Antibody Fv variants against a bacterial FeoA-like domain

The target is a bacterial ferrous iron transporter FeoA-like domain-containing protein: MADESDTESRFQALPGRPISGPTATLASTRIGRGGRVHDVRGEDAISLRLLEMGLTPGVPVRVVAQAPLGDPLEVEVRGYRLSIRRAEAARVAVDPD

The starting binder is an antibody Fv: VH: QVQLQESGPGLVKPSETLSLTCTVSGFSVSDYTWHWVRQAPGKGLEWLGVILFLDNTHYNTPFTSRLTISVDTSKNQFSLKLSSVTAADTAVYYCARMRQEYFDHWGQGTLVTVSS VL: EIVLTQSPDFQSVTPKEKVTITCRASQSVENLLHWYQQKPDQSPKLLIKHVSTLESGIPSRFSGSGSGTDFTLTINSLEAEDAATYYCQQQYNAPMTFGQGTKLEIK

Structure prediction before any mutation:
Amino acid sequence: MADESDTESRFQALPGRPISGPTATLASTRIGRGGRVHDVRGEDAISLRLLEMGLTPGVPVRVVAQAPLGDPLEVEVRGYRLSIRRAEAARVAVDPD
Amino acid sequence: QVQLQESGPGLVKPSETLSLTCTVSGFSVSDYTWHWVRQAPGKGLEWLGVILFLDNTHYNTPFTSRLTISVDTSKNQFSLKLSSVTAADTAVYYCARMRQEYFDHWGQGTLVTVSS
Amino acid sequence: EIVLTQSPDFQSVTPKEKVTITCRASQSVENLLHWYQQKPDQSPKLLIKHVSTLESGIPSRFSGSGSGTDFTLTINSLEAEDAATYYCQQQYNAPMTFGQGTKLEIK
């Protein structure tokens, strides 16, 4: 009978180790899916405008549609329907639901 | 300092279009979100809508068929047009800047009377 | 639409007294609740953002508290210049809505 308890013991060398991979972005979120804004990446005018549109940390966001060629995306945030280019949406890190 | 100033006719006839302009100084109109809020005499504040970026607009539900908000970057202005007005549209109209989640600057307001 | 209900609608107050104004939301707005002061014949002025953070230049006699659906604005020692109408405002979900206002007058 194989015993895997030793392997599991070695995995617990650091407590609290559920590491999620890179934070998903609004651009990588499937239609009908969403999450909460984690942050907006970048320090240029485009990133500041995303924050000024209300894409701020903790806010619920959902992708509701996209154009046939995949750009732009339509997202819902704070009850707004926003049309956002995929390049802009890629700056919005999302904690998925 | 950021300053916002409303301008436009103070008197509009019923069924016509109310047209206001907000002139922005101190910041570029392209860099922020710009809102219109109104206040009927003796009443509270009513949010009308916003222009988010140059091409994202959102209007409060009662106004979706009558309201247009637009930006003129060359004059550093944004504007309100409200069509088919009635006496119920008599109010002080404010333009305002929202900083991410709150309104931090307001214009002085301009009274528009819809005279029957 | 998120309805904000303030209480009281009106209060006549004596200087130096403590004043409490409440704002109740019809659903949770988390911490996206802000307070504005509007003096007679003036535009609104941001007073408190995110429930409890005073805007720069606002006197420390103003404070805010609450979360979710129930929020309070407190003026600990009323000054004569505090006679105004106070509005809560939510930014959680469009349409952006304001409470109906609380008018404070000096007795």
């Amino acid at each position: 009978m194989a015993d895997e308890s030793d392997t599991e013991s070695r995995f617990q060398a650091l407590p609290g180790r559920p590491i999620s991979g890179p934070t998903a972005t609004l651009a990588s979120t499937r239609i009908g899916r969403g999450g909460r804004v984690h942050d907006v990446r970048g320090e240029d005018a485009i990133s500041l405008r995303l924050l000024e549109m209300g894409l701020t940390p903790g806010v619920p966001v959902r992708v509701v549609a996209q154009a046939p060629l995949g750009d732009p995306l339509e997202v819902e945030v704070r009850g707004y329907r926003l049309s956002i280019r995929r390049a802009e949406a890629a700056r919005v890190a999302v904690d998925p639901d | 300092q950021v300053q916002l100033q409303e301008s436009g006719p103070g008197l509009v006839k019923p069924s016509e279009t109310l047209s206001l302009t907000c002139t922005v100084s101190g910041f570029s109109v392209s860099d922020y979100t710009w809102h219109w809020v109104r206040q009927a005499p003796g009443k509270g504040l009513e949010w009308l809508g916003v222009i988010l970026f140059l091409d994202n607009t959102h209007y409060n539900t009662p106004f979706t068929s009558r309201l247009t908000i637009s930006v003129d970057t060359s004059k550093n202005q944004f504007s309100l047009k409200l069509s088919s007005v009635t006496a119920a549209d008599t109010a002080v109209y404010y333009c305002a800047r929202m900083r991410q989640e709150y309104f931090d600057h307001w214009g002085q307001g301009t009274l528009v009377t819809v005279s029957s | 639409e998120i309805v904000l209900t303030q209480s009281p609608d009106f209060q006549s107050v004596t200087p130096k007294e403590k004043v409490t104004i409440t704002c109740r939301a019809s659903q949770s707005v988390e911490n996206l609740l802000h307070w504005y002061q509007q003096k007679p014949d003036q535009s609104p002025k941001l007073l408190i953002k995110h429930v409890s953070t005073l805007e720069s230049g606002i006197p420390s006699r103003f404070s805010g508290s609450g979360s979710g659906t129930d929020f309070t604005l407190t003026i600990n020692s009323l000054e004569a210049e505090d006679a105004a109408t106070y509005y809560c405002q939510q930014q959680y979900n469009a349409p952006m809505t304001f409470g109906q206002g609380t008018k404070l007058e000096i007795k």

Binder residues carry H: or L: for the heavy or light chain, target residues have no prefix, and numbering is sequential along each chain. Every structure and every effect on binding described here comes from computation, not experiment.

The site combines a helix bearing R49, E52 and M53, the following loop with G54 and T56, and the R78–G79 loop, which leads into a strand from Y80 to S83. In the starting complex, H:F53 lies against the helix, while H:W47, H:V50, H:L52, H:H58 and L:A94 surround Y80. Salt bridges join H:D31 to R49, H:R99 to E52, H:E101 to R78 and L:E30 to R36. Each mutant is made from, and compared with, the best design so far, called the incumbent.

The replacement L:M96H tightens the predicted hold on the target. The methionine, in CDR-L3, only grazes R78 and Y80, whereas histidine rests against Y80 and hydrogen-bonds to it. A compact polar ring probably suits the tyrosine better than a flexible thioether does. H:N56 also gains contact with L82, and this mutant becomes the incumbent.

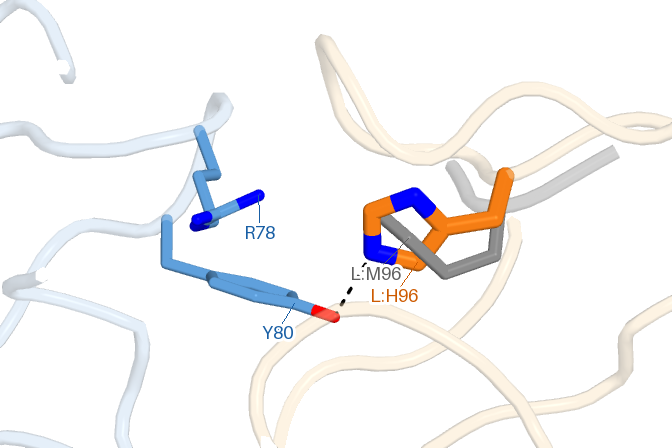
L:M96H beside R78 and Y80, with the old side chain gray, the new one orange and target residues blue. Only one of the repeated predictions is pictured each time, with dashes for its possible hydrogen bonds; the discussion ignores those that don't recur across predictions.

The mutant with H:R99Q, L:Y92K and L:H96Y is a weaker predicted binder than the incumbent. Glutamine gives up the CDR-H3 salt bridge to E52. In CDR-L3, lysine settles against P60, and the new tyrosine keeps both packing and a hydrogen bond with Y80. The lost charge pair is a plausible cost, but the three effects cannot be separated.

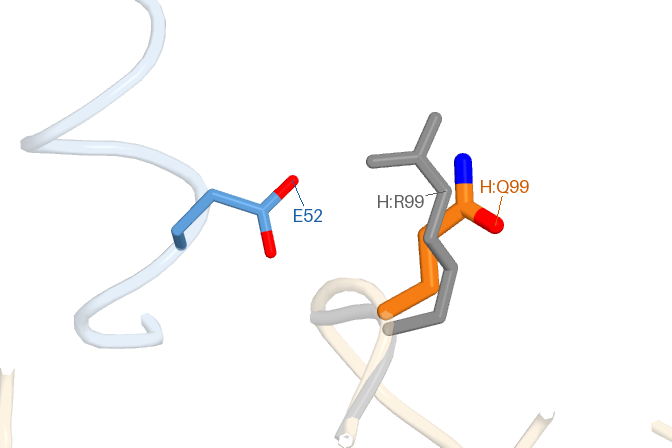
H:R99Q beside E52.

With H:Y32L and L:N93D, predicted affinity falls steeply. In the incumbent, the CDR-H1 tyrosine leans on E52, and the CDR-L3 asparagine touches R78 and hydrogen-bonds to the G79 backbone. The mutant cannot be placed reliably, so its contacts are unknown. Loss of the aromatic ring or of the amide's hydrogen-bond donor could be responsible.

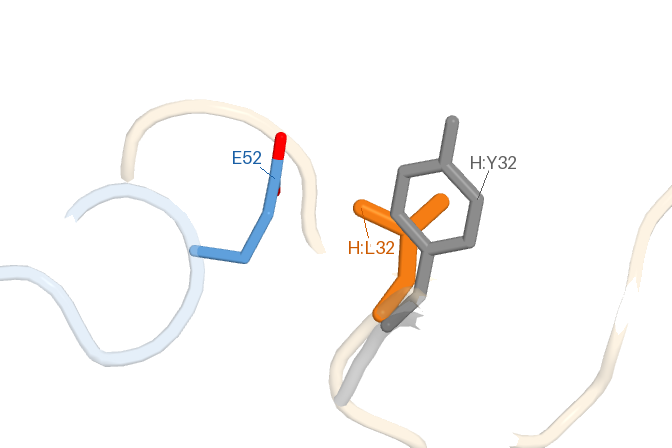
H:Y32L near E52, superimposed on the incumbent's pose.

L:H96G seems to hurt modelled binding badly, leaving no dependable arrangement of the complex. Glycine has no side chain with which to cover Y80 or hydrogen-bond to it, and it may also loosen the loop. This single replacement supports a real contribution from the histidine.

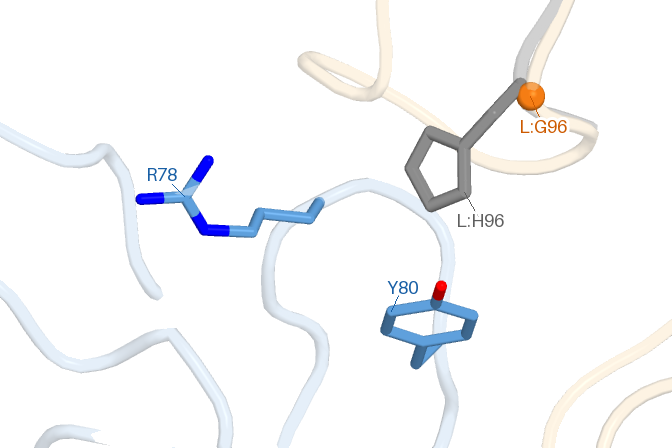
L:H96G near R78 and Y80, superimposed on the incumbent's pose.

For H:H58F with L:A94P, the prediction is much worse binding. The CDR-H2 histidine normally contacts Y80 and hydrogen-bonds to the R81 backbone, while the CDR-L3 alanine pairs its backbone with that of R78. Phenylalanine lacks polar ring atoms and proline lacks a backbone NH, so either could break a bond, although no trustworthy structure emerges to show it.

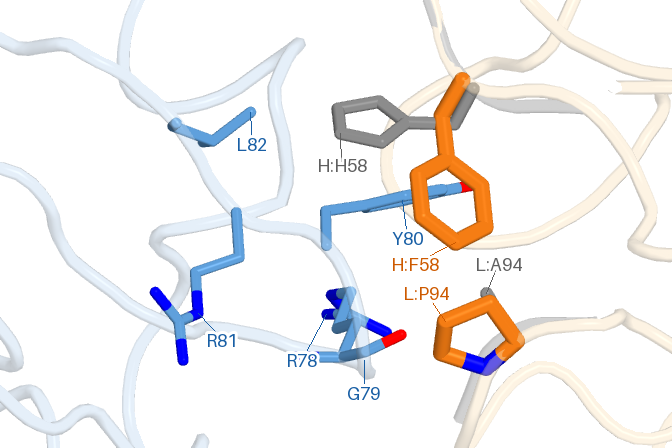
L:A94P and H:H58F along R78 to L82, superimposed on the incumbent's pose.

H:L52Y is expected to weaken the complex greatly. This CDR-H2 leucine fits against Y80 and L82, a hydrophobic surface suited to an aliphatic side chain. The mutant's binding geometry is uncertain, but a longer, rigid phenol may simply not fit there.

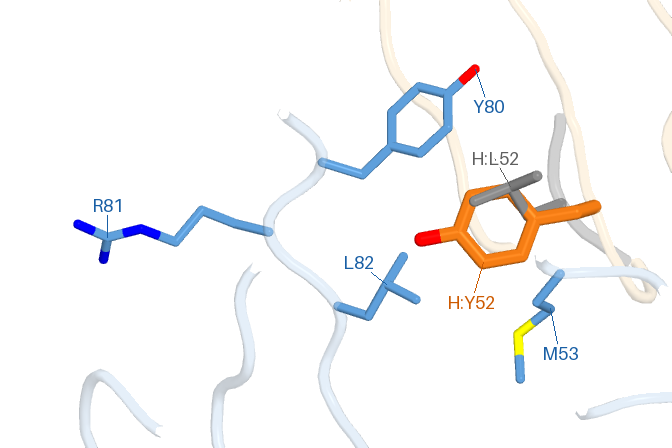
H:L52Y near M53, Y80 and L82, superimposed on the incumbent's pose.

Combining H:E101S with L:A94F makes the predicted hold far looser, and no convincing pose is found. Serine cannot reproduce the CDR-H3 glutamate's salt bridge to R78 and may fall short of its hydrogen-bond partner, T56. Phenylalanine puts a large ring where alanine sits close against G79 and Y80. Crowding is plausible, though neither replacement is tested alone.

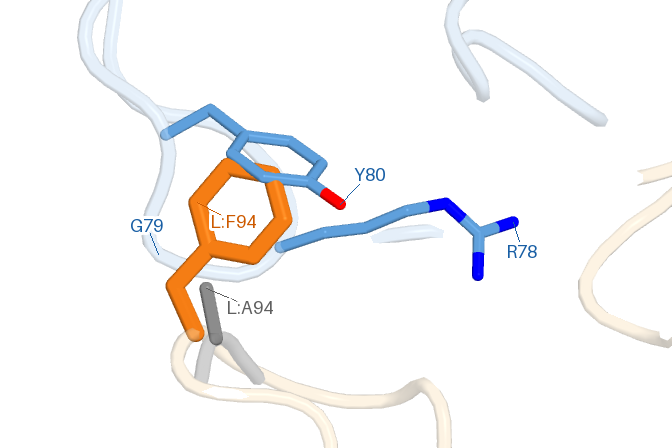
L:A94F near R78, G79 and Y80, superimposed on the incumbent's pose.

The mutant carrying H:F53V and H:N56Q, both in CDR-H2, is a stronger predicted binder. Valine keeps the contacts with R49 and M53 but loses E52. Where asparagine touches L82, the longer glutamine reaches S83 and hydrogen-bonds to its backbone, which may outweigh the reduced packing on the helix. Elsewhere, H:E101 closes against T56 and H:L52 leaves Y80. Both replacements pass into the new incumbent.

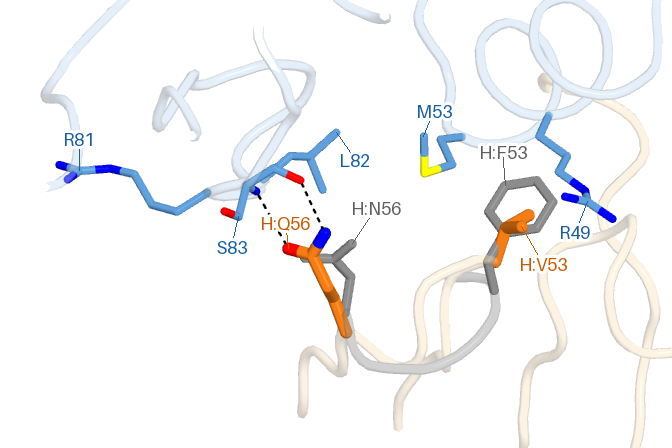
H:F53V and H:N56Q with R49, M53, L82 and S83, the previous binder overlaid on the mutant's pose.

For H:H58Y, computed affinity stays about level. Tyrosine retains the contact with Y80 but gives up those with R81, including the backbone hydrogen bond. That bond therefore appears dispensable when a ring remains, which casts some suspicion on the proline in the earlier H:H58F and L:A94P pair. The incumbent keeps histidine.

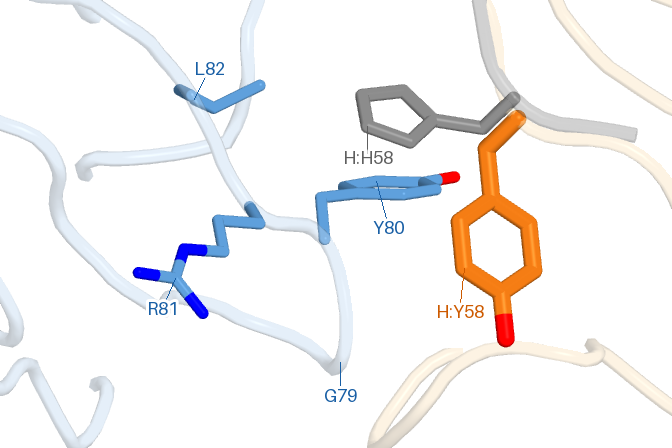
H:H58Y beside G79, Y80, R81 and L82.

Together, H:V53F, H:E101L and L:Q91L seem to help predicted binding greatly. The restored phenylalanine again spans R49, E52 and M53. H:L101 exchanges the glutamate's bonds to T56 and R78 for packing against G54 and R78, while L:L91 only brushes R78. The binder shifts, and L:Y92 now makes a backbone hydrogen bond to R78 in place of the one from L:Q91. H:Y32, H:L52 and H:H58 lose their packing with E52, L82 and R81, respectively. Arginine offers a hydrocarbon stem as well as a charge, so nonpolar contact may serve well here, but the credit belongs to the set. This mutant becomes the incumbent.

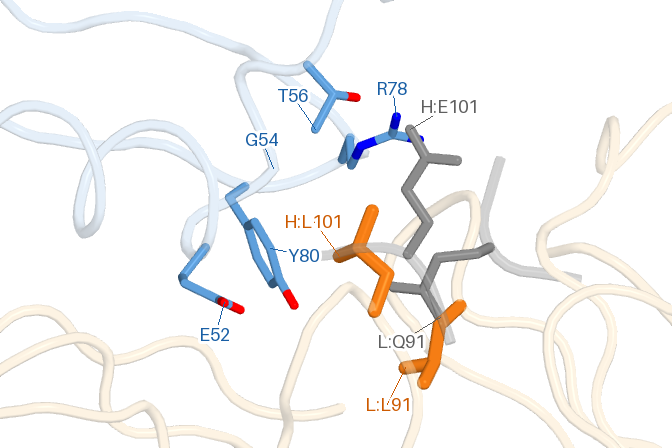
H:E101L and L:Q91L among E52, G54, T56, R78 and Y80.

For H:D31N with H:L101N, much worse binding is predicted. Neither residue at H:31, in CDR-H1, contacts the target consistently. H:N101 recovers a hydrogen bond to T56 but leaves G54, and the binder moves, losing the bond from L:Y92 to R78 while regaining some heavy-chain packing. This suggests that leucine's fit is worth more than a polar link to T56, although the charge removed at H:31 could also matter.

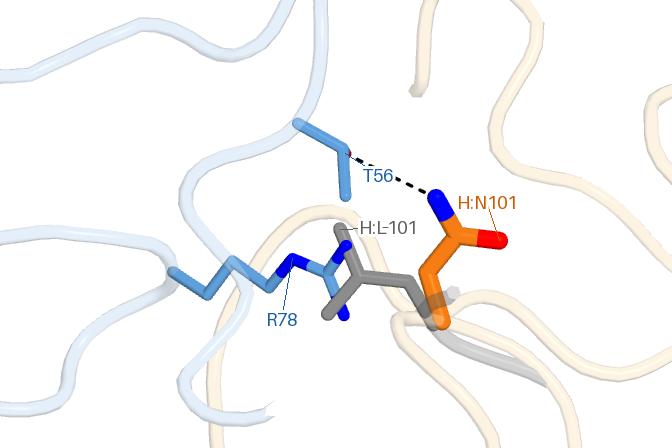
H:L101N with T56 and R78, the previous binder overlaid on the mutant's pose.

L:Y92D is expected to leave the strength of the complex essentially unchanged. Aspartate preserves the backbone hydrogen bond to R78 and adds a salt bridge, while L:N93 gains a bond to the G79 backbone. The cost of stripping water from the charges may cancel these gains. Tyrosine stays in the incumbent.

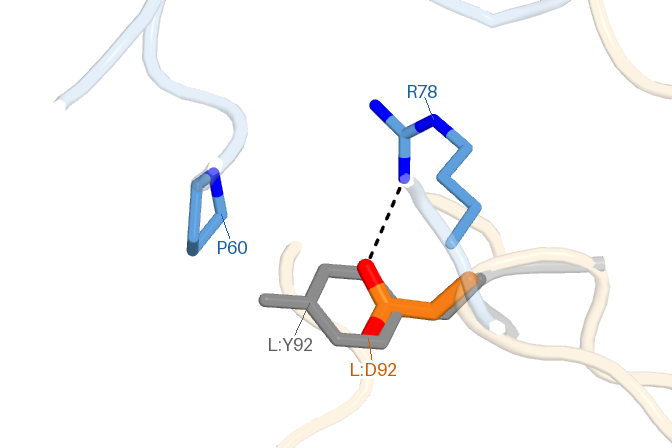
L:Y92D beside P60 and R78.

The CDR-H3 pair H:M98K and H:R99Y loosens the computed hold sharply. Both positions only skim E52 before and after, and the lysine also grazes Y80. L:A94 loses contact with G79, but the contacts do not explain so large an effect.

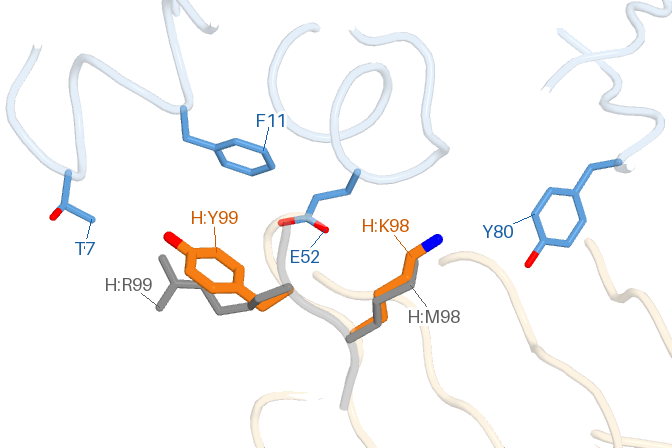
H:R99Y and H:M98K with T7, F11, E52 and Y80, the previous binder overlaid on the mutant's pose.

With H:H58G, L:N93Y and L:A94G, the Fv is a far weaker predicted binder. The glycines remove two side chains from Y80, along with the histidine's hydrogen bond, which in this incumbent goes to the G79 backbone. L:G94 still pairs with the R78 backbone, and L:Y93 touches G79 as well as R78. The binder shifts, drawing H:V50 off Y80 and H:F53 off E52 and M53. New CDR-H1 contacts with the helix apparently cannot make up for the lost packing.

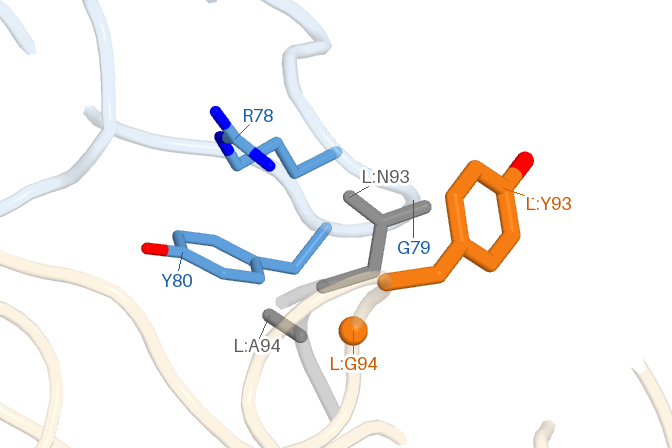
L:A94G and L:N93Y with R78, G79 and Y80, the previous binder overlaid on the mutant's pose.

For the mutant with H:H58Y, L:L91R and L:A94S, predicted affinity falls far below the incumbent's. In a shifted pose, tyrosine lies along Y80 to L82 and bonds to the backbone of R81 instead of G79. Serine keeps the backbone bond to R78 but loses G79, and arginine brings a positive charge close to R78. Since H:H58Y alone is tolerated in an earlier background, repulsion and the altered fit at L:94 are the likelier causes.

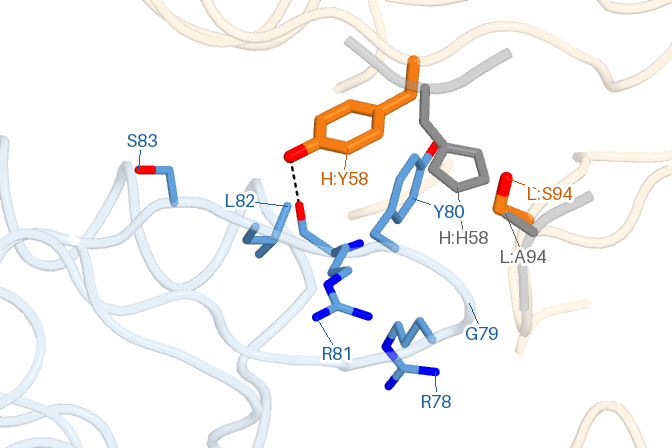
H:H58Y and L:A94S along R78 to S83.

The best design, predicted to bind far better than the start, carries H:N56Q, H:E101L, L:Q91L and L:M96H: VH: QVQLQESGPGLVKPSETLSLTCTVSGFSVSDYTWHWVRQAPGKGLEWLGVILFLDQTHYNTPFTSRLTISVDTSKNQFSLKLSSVTAADTAVYYCARMRQLYFDHWGQGTLVTVSS VL: EIVLTQSPDFQSVTPKEKVTITCRASQSVENLLHWYQQKPDQSPKLLIKHVSTLESGIPSRFSGSGSGTDFTLTINSLEAEDAATYYCQQLYNAPHTFGQGTKLEIK

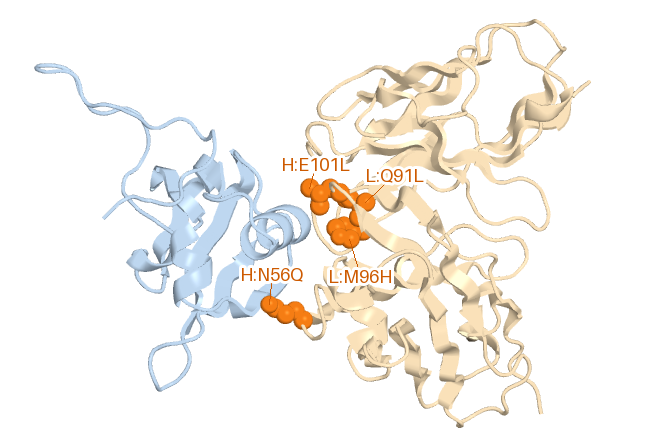
The final complex, with the target pale blue, the binder pale orange and side chains that differ from the start as orange spheres.

The predictions favor a binder that encloses Y80 closely, with aliphatic side chains at H:50 and H:52, a ring at H:58, alanine at L:94 and a hydrogen-bonding histidine at L:96. On either side, the favored combination has phenylalanine at H:53 across the helix, glutamine at H:56 reaching the S83 backbone, and leucine at H:101 against G54 and R78, together with leucine at L:91, though none of these four is tested alone. R78 is held by packing and by backbone hydrogen bonds from L:92 and L:94, and an added salt bridge brings no clear gain.

The clearest things to avoid are tyrosine at H:52 and glycine at L:96. Combined replacements also argue against changing L:A94, removing the ring at H:58, putting a short polar residue at H:101, disturbing H:M98 and H:R99, or setting a positive charge at L:91 beside R78.